This site asks a binder to handle charge and grease together. The target, an ArsR-family transcriptional regulator from Desulfobulbaceae, presents helices and loops where basic and acidic side chains sit among small hydrophobic patches.

Target sequence: MRIYDLVMKDIADILKGLSEEVRLRLLLLLHRHGELCVCELIGALGLPQSTISRHLAYLKHSGWVTGSRRGAWMHYRLAPNPEPLRREILSALAGEAKNRAEVQQDEVNLALYLQNKTNQERCR

Starting antibody Fv: VH: DVQLQESGPSLVKPSQTLSLTCSVTGDVIRIGEWSWIRKFPGNRLEYMGYVDLLDDTYYNPSLKSRISITRDTSKNQYYLDLNSVTTEDTATYYCANGTLEYWGQGTLVTVSA VL: DIVLTQSPATLSVTPGNSVSLSCRASQSINVMLHWYQQKSHESPRLLIKYASIRASGIPSRFSGSGSGTDFTLSINSVETEDFGMYFCQQDNNEPLTFGGGTKLEIK

Backbone model:
């Protein structure tokens, strides 16, 4: 990316993508697990599907995640090859939030969701 | 299925650099965290560190600046370099994913004159 | 560093009997404690996540409990394939640490 293509408006838009607790939690799960489907993210956060899908769409539109369809379910991952600003922000967030209770609870809830899965009851 | 496979020399002389490769199939290393662990004679396990999707690393302080973990996403491989080895670095070395759910088979590296 | 102390170091059991393995953390790790089995010439196998959640494909005879500093792995009706080493591992604090292991052997 050329320097003059990243103006202050672009920086503000990058940061706005992360100015929501739900979106931070989604990003941190994707950072740790790589790729997760929408049903796994719902299971981890314990929020309505419409809420999770809206925040994932926001993260996708703001350039933080990418989505792909695999069978009946959308799967999400962090956008590959983040530009330097996004890279530094992700590194700082991952370091700061890694052991916070909310993030640990999301990990426990994800593990509970996966324990109860069958091949046909969850996305895989 | 995710599979991890360690490769490298089984014998390294003291003061040399121990270099290992982990080859990953069934997943892509450009995302997630990728770890190295070792098991000493006597069954003591030590977490060594990881490299993540941003090429950020974490290294166990016990290894100080001797350790380097890097990756090559085009080959779907990541690497361990451990500098200035001694006989105390003799161990079975494992690669594993970040959640330590998937492990390689392990490779015994002996450090001996 | 968080020290995980496993006891006993060795546990002899007749197949069919039940056993409990202990792991004690040097400070609270909430439920961020995981259990592994390692048989001879094999890599570690994840059994229990987050103190009590069985990993995929793990038989129901394995169960885990505890929080804070005291954790237990229970094996009901031990089978011959269960003999080997068992390790606890924590990821509440960096560096991630493992316990010293419990060897489960035939009596």
């Amino acid at each position: 990316m050329r320097i003059y293509d990243l103006v202050m408006k672009d920086i503000a838009d990058i940061l706005k993508g992360l100015s929501e607790e739900v979106r931070l939690r989604l990003l941190l799960l994707l950072h740790r697990h790589g790729e997760l489907c929408v049903c796994e993210l719902i299971g981890a956060l314990g929020l309505p599907q419409s809420t999770i899908s809206r925040h994932l769409a926001y993260l996708k539109h703001s350039g933080w995640v990418t989505g792909s369809r695999r069978g009946a379910w959308m799967h999400y991952r962090l956008a590959p090859n983040p530009e330097p600003l996004r890279r530094e922000i992700l590194s700082a967030l991952a370091g700061e939030a890694k052991n916070r209770a909310e993030v640990q609870q999301d990990e426990v809830n994800l593990a509970l969701y996966l324990q109860n899965k069958t091949n046909q009851e969850r996305c895989r | 299925d995710v599979q991890l496979q360690e490769s490298g020399p089984s014998l390294v002389k003291p003061s040399q650099t121990l270099s290992l490769t982990c080859s990953v199939t069934g997943d892509v290393i450009r995302i997630g965290e990728w770890s190295w662990i070792r098991k000493f004679p006597g069954n003591r396990l030590e977490y060594m560190g990881y490299v993540d999707l941003l090429d950020d690393t974490y290294y166990n302080p016990s290894l100080k600046s001797r350790i380097s973990i890097t990756r090559d996403t085009s080959k779907n491989q990541y690497y361990l370099d451990l500098n200035s080895v001694t006989t105390e670095d003799t161990a079975t070395y494992y690669c594993a994913n970040g959640t330590l759910e998937y492990w390689g088979q392990g490779t015994l590296v002996t450090v001996s004159a | 560093d968080i020290v995980l102390t496993q006891s006993p170091a060795t546990l002899s059991v007749t197949p069919g009997n039940s056993v409990s393995l202990s792991c004690r953390a040097s400070q609270s790790i909430n439920v961020m404690l995981h259990w592994y089995q390692q048989k001879s010439h094999e890599s570690p196998r994840l059994l229990i996540k987050y103190a009590s959640i069985r990993a995929s494909g793990i038989p129901s005879r394995f169960s885990g409990s505890g929080s804070g500093t005291d954790f237990t792995l229970s094996i009901n009706s031990v089978e011959t394939e269960d003999f080997g080493m068992y390790f606890c591992q924590q990821d509440n604090n960096e560096p991630l640490t493992f316990g010293g292991g419990t060897k489960l052997e035939i009596k």

All structures and binding outcomes here are computed, not measured. Numbering runs sequentially along each chain rather than following an antibody scheme. Binder residues carry VH or VL, and residues without a chain label are the target's. Each mutant is built on and compared with the baseline, the best design so far.

## Mutant 1: VL I53T

The change is VL I53T, and what follows is a large predicted loss of binding. In CDR-L2, the isoleucine rests against A111, L112 and Q115. Threonine leaves no reliable pose, probably because it is too small and polar to cover that patch.

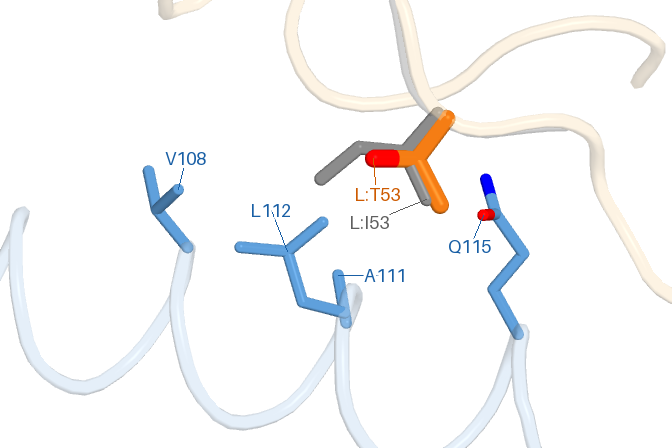
VL I53T overlaid on the earlier pose near V108, A111, L112 and Q115, with the old side chain gray, the new one orange and target residues blue. Only one of the repeated predictions is pictured each time, with dashes for its possible hydrogen bonds; the text follows the consensus of the predictions, so the two can differ.

## Mutant 2: VH T99Y

For VH T99Y, the prediction is neutral. This CDR-H3 threonine packs against R32, while tyrosine also reaches H33 and E107 and hydrogen-bonds to both. VL K49 settles against A111, but the VL D91 salt bridge to R32 goes, perhaps cancelling the gains. The baseline stays.

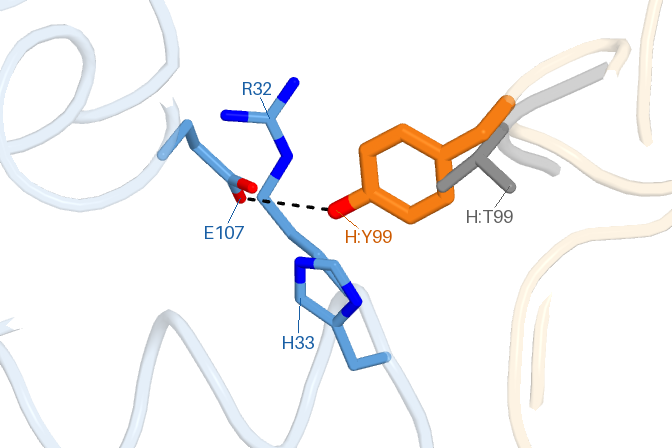
VH T99Y with R32, H33 and E107.

## Mutant 3: VH L54T

VH L54T does essentially nothing to predicted binding and is not kept. The shorter CDR-H2 side chain gives up L90 and S91 but retains P82 and R87. Elsewhere, VH R30 trades an awkward proximity to R77 for a salt bridge with E40, while VH I31 leaves G34 and VH Y50 loses its hydrogen bond to K98.

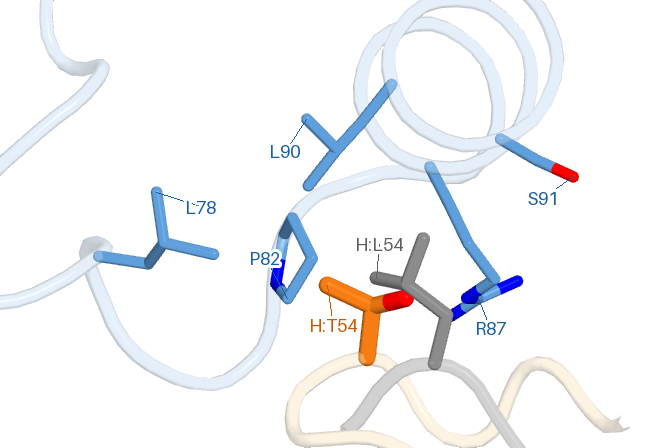
VH L54T among L78, P82, R87, L90 and S91.

## Mutant 4: VL K49D

Against the baseline, VL K49D ranks lower for predicted binding. This framework lysine only grazes A111 and L114, and aspartate grazes A111 alone. VL N92 also loses its backbone hydrogen bond to N99, so the cost may be indirect.

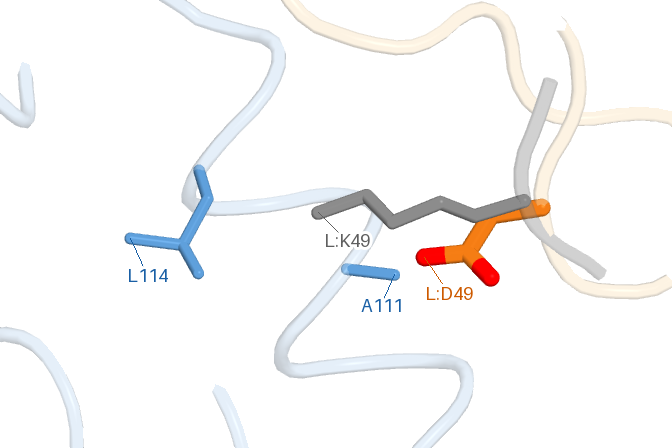
VL K49D beside A111 and L114.

## Mutant 5: VL Y50R

With VL Y50R, modelled binding drops sharply. The CDR-L2 tyrosine lies across E107, V108 and A111. Arginine could in principle pair with E107, but no convincing pose emerges, suggesting that the ring's flat surface matters more.

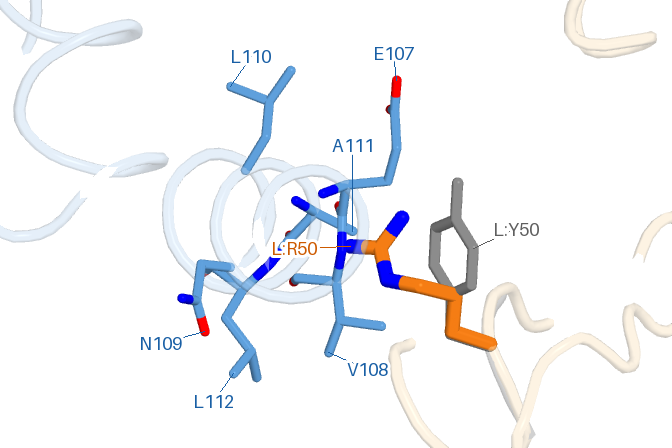
VL Y50R overlaid on the earlier pose near E107, V108 and A111.

## Mutant 6: VL K49F

Here the binder takes VL K49F, and predicted binding is severely impaired. A ring might seem to suit A111 and L114, which lysine only brushes, yet the complex has no dependable pose. Those light contacts don't explain so large a loss.

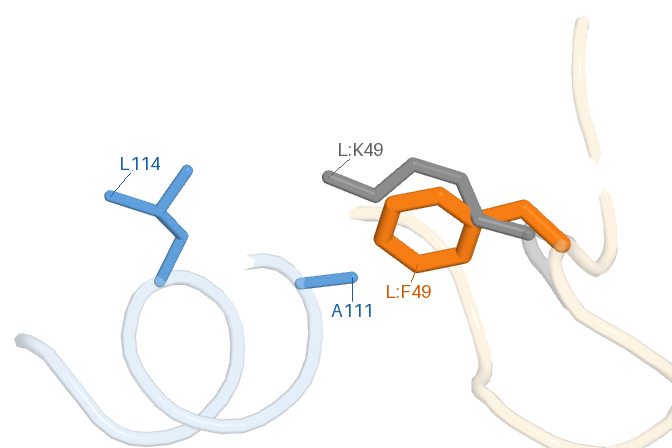
VL K49F beside A111 and L114.

## Mutant 7: VL E94M

VL E94M comes out as a major predicted setback. The CDR-L3 glutamate forms a salt bridge with K98. Methionine has the reach but no charge, and the pose becomes uncertain, which suggests that the ion pair anchors this loop.

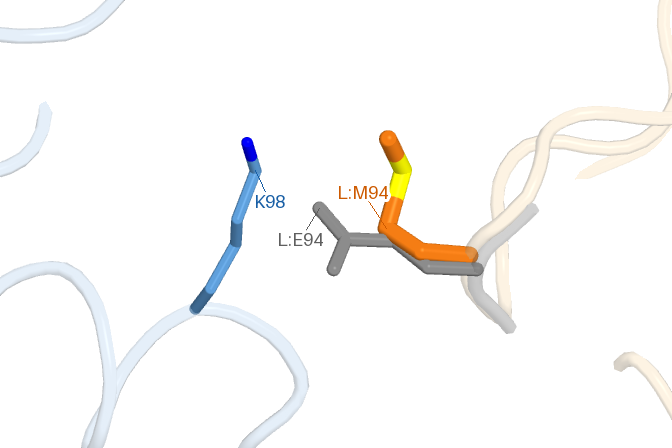
VL E94M overlaid on the earlier pose at K98.

## Mutant 8: VL Y50L

What VL Y50L does to predicted binding is reduce it greatly. No trustworthy pose replaces tyrosine's packing on E107, V108 and A111. Leucine is hydrophobic, so greasiness alone appears insufficient without the ring's breadth or its hydroxyl.

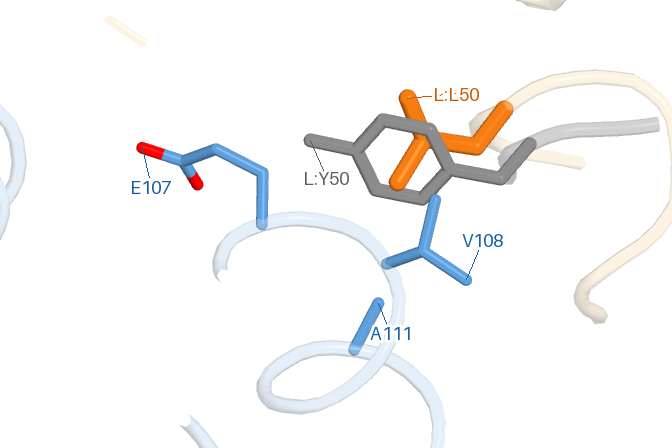
VL Y50L with E107, V108 and A111.

## Mutant 9: VL S52R

VL S52R ranks about level with the baseline for predicted binding and is set aside. The CDR-L2 serine skims Q115, and arginine finds no lasting partner. At K98, packing from VL E94 appears while the VH Y50 hydrogen bond disappears.

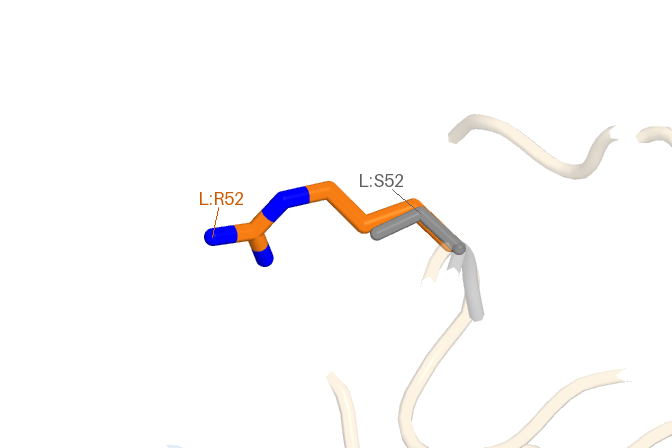
VL S52R, with no target residue close enough to draw.

## Mutant 10: VH T99Y + VL R54Y

Given VH T99Y + VL R54Y, predicted binding rises. VH Y99 again extends from R32 to H33 and E107. In CDR-L2, VL R54 only brushes Q115, whereas tyrosine packs against it and adds a backbone hydrogen bond. VL K49 closes on A111, though contacts from VH L54 to P82, VL D91 to R32 and VL N92 to N99 are lost.

VH T99Y alone is neutral, so VL R54Y seems to tip the balance, but it is never tested by itself. Both changes enter the baseline.

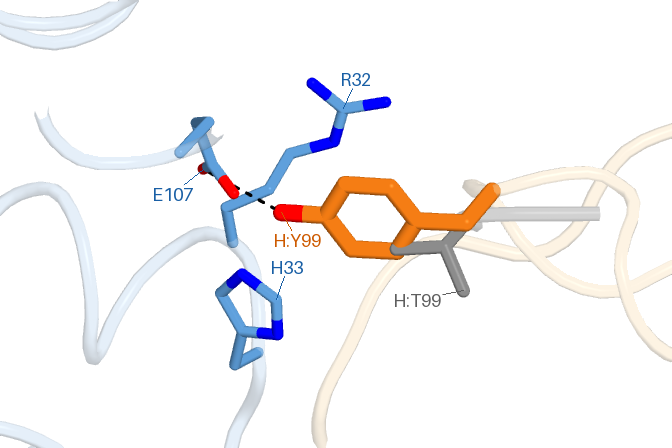
The VH T99Y change of this pair, with R32, H33 and E107.

## Mutant 11: VH L53E

The change is VH L53E, and the predicted result is a steep loss. This CDR-H2 leucine packs against H31 in the baseline. Glutamate yields no credible pose, plausibly because a carboxylate is costly to bury in a spot suited to leucine.

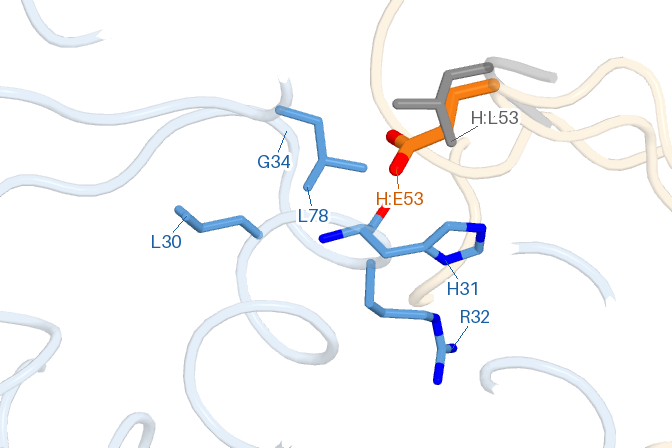
VH L53E overlaid on the earlier pose near L30, H31, R32, G34 and L78.

## Mutant 12: VL K49S

For VL K49S, the prediction is a setback. Lysine now packs against A111, which serine hardly reaches. VL D91 regains R32, but VH E33 loses its salt bridge there, and VH Y99 loses its packing on R32 and hydrogen bond to H33.

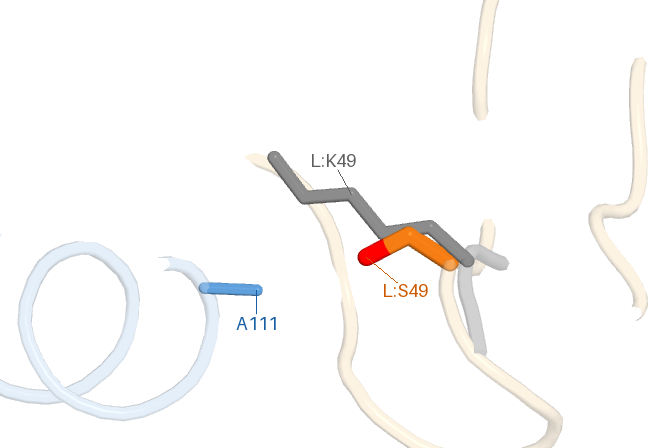
VL K49S next to A111.

## Mutant 13: VL K49G

Relative to the baseline, VL K49G reduces predicted binding. Steady contact with A111 goes, along with the VH E33 salt bridge to R32 and VH Y99 packing on E107. Since acidic, aromatic and small replacements all fare worse, lysine's charge or long, flexible shape may help organize its neighbours.

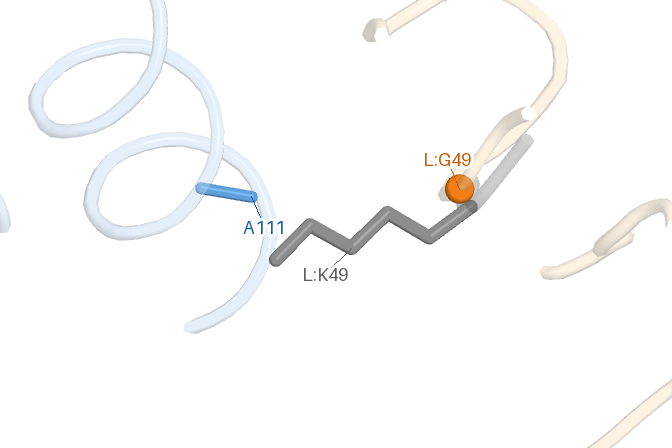
VL K49G next to A111.

## Mutant 14: VL Y50T + VL S52T

VL Y50T + VL S52T ranks far below the baseline for predicted binding. The pair replaces the ring covering E107, V108 and A111 and the serine near Q115, leaving no reliable pose. Earlier mutants make the missing ring the likelier cause, though neither change is isolated.

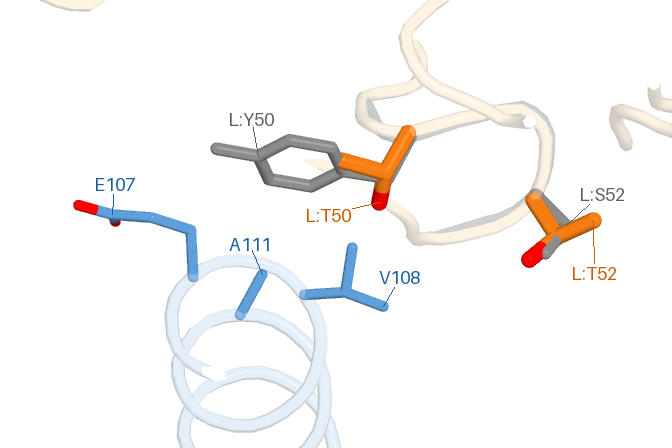
VL Y50T + VL S52T overlaid on the earlier pose near E107, V108 and A111.

## Mutant 15: VH D56T

With VH D56T, computed binding rises, and the baseline takes the change. In CDR-H2, threonine gives up aspartate's salt bridge to R87, keeps the hydrogen bond to S91 and adds packing there.

CDR-H1 also engages E35: VH I29 packs against it and pairs backbone to backbone, and VH R30 hydrogen-bonds to its backbone. These gains may outweigh the lost bridge and the lost packing of VH I31 on G34 and VH L53 on H31.

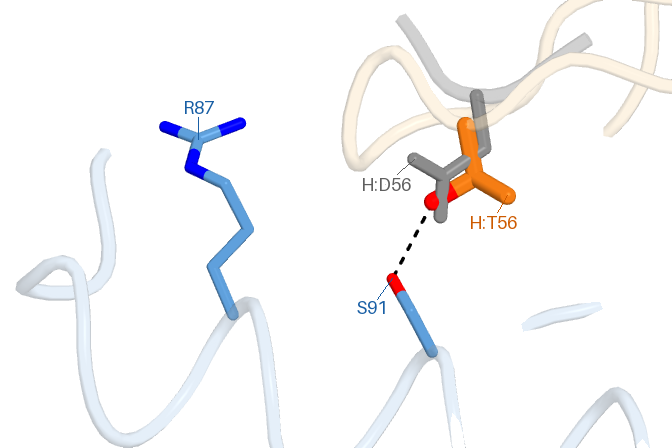
VH D56T with R87 and S91.

## Mutant 16: VH I29R

The binder takes VH I29R, and predicted binding improves, so the change is kept. In CDR-H1, arginine preserves isoleucine's backbone pairing and packing with E35 and extends to pack against R70. That brings like charges together, and VH L54 loses its backbone hydrogen bond to R87, so the contacts only partly explain the gain.

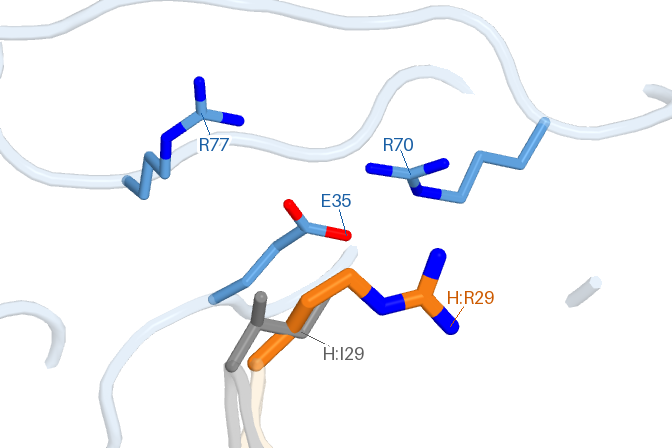
VH I29R with E35, R70 and R77.

## What the target wants

The best design carries VH I29R + VH D56T + VH T99Y + VL R54Y. Its interface is modelled with confidence, and its predicted binding is far better than the starting Fv's.

Final sequence: VH: DVQLQESGPSLVKPSQTLSLTCSVTGDVRRIGEWSWIRKFPGNRLEYMGYVDLLDTTYYNPSLKSRISITRDTSKNQYYLDLNSVTTEDTATYYCANGYLEYWGQGTLVTVSA VL: DIVLTQSPATLSVTPGNSVSLSCRASQSINVMLHWYQQKSHESPRLLIKYASIYASGIPSRFSGSGSGTDFTLSINSVETEDFGMYFCQQDNNEPLTFGGGTKLEIK

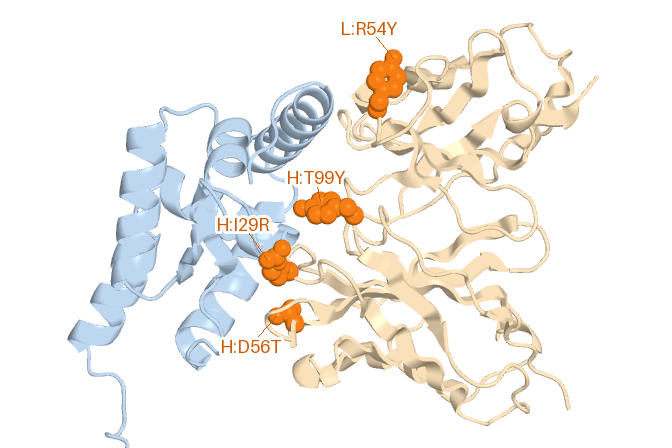
The whole final complex, with the target pale blue, the binder pale orange and side chains that differ from the start as orange spheres.

Along the helix from E107 to Q115, the predictions favor close packing by tyrosine at VL 50 and isoleucine at VL 53, with lysine retained at VL 49. They also favor tyrosines together at VL 54, against Q115, and VH 99, spanning R32, H33 and E107.

Elsewhere, they favor an acid at VL 94 facing K98, a hydrophobic leucine at VH 53 near L78, threonine at VH 56 against S91, and arginine at VH 29 beside E35. VH 54 tolerates threonine and VL 52 arginine, without predicted gain.

The predictions argue against replacing VL K49 or VL Y50, making VL 53 smaller and polar, neutralizing VL E94, or putting an acid at VH 53. Salt bridges need judging individually: the one from VL E94 appears important, while the one from VH D56 can be traded away.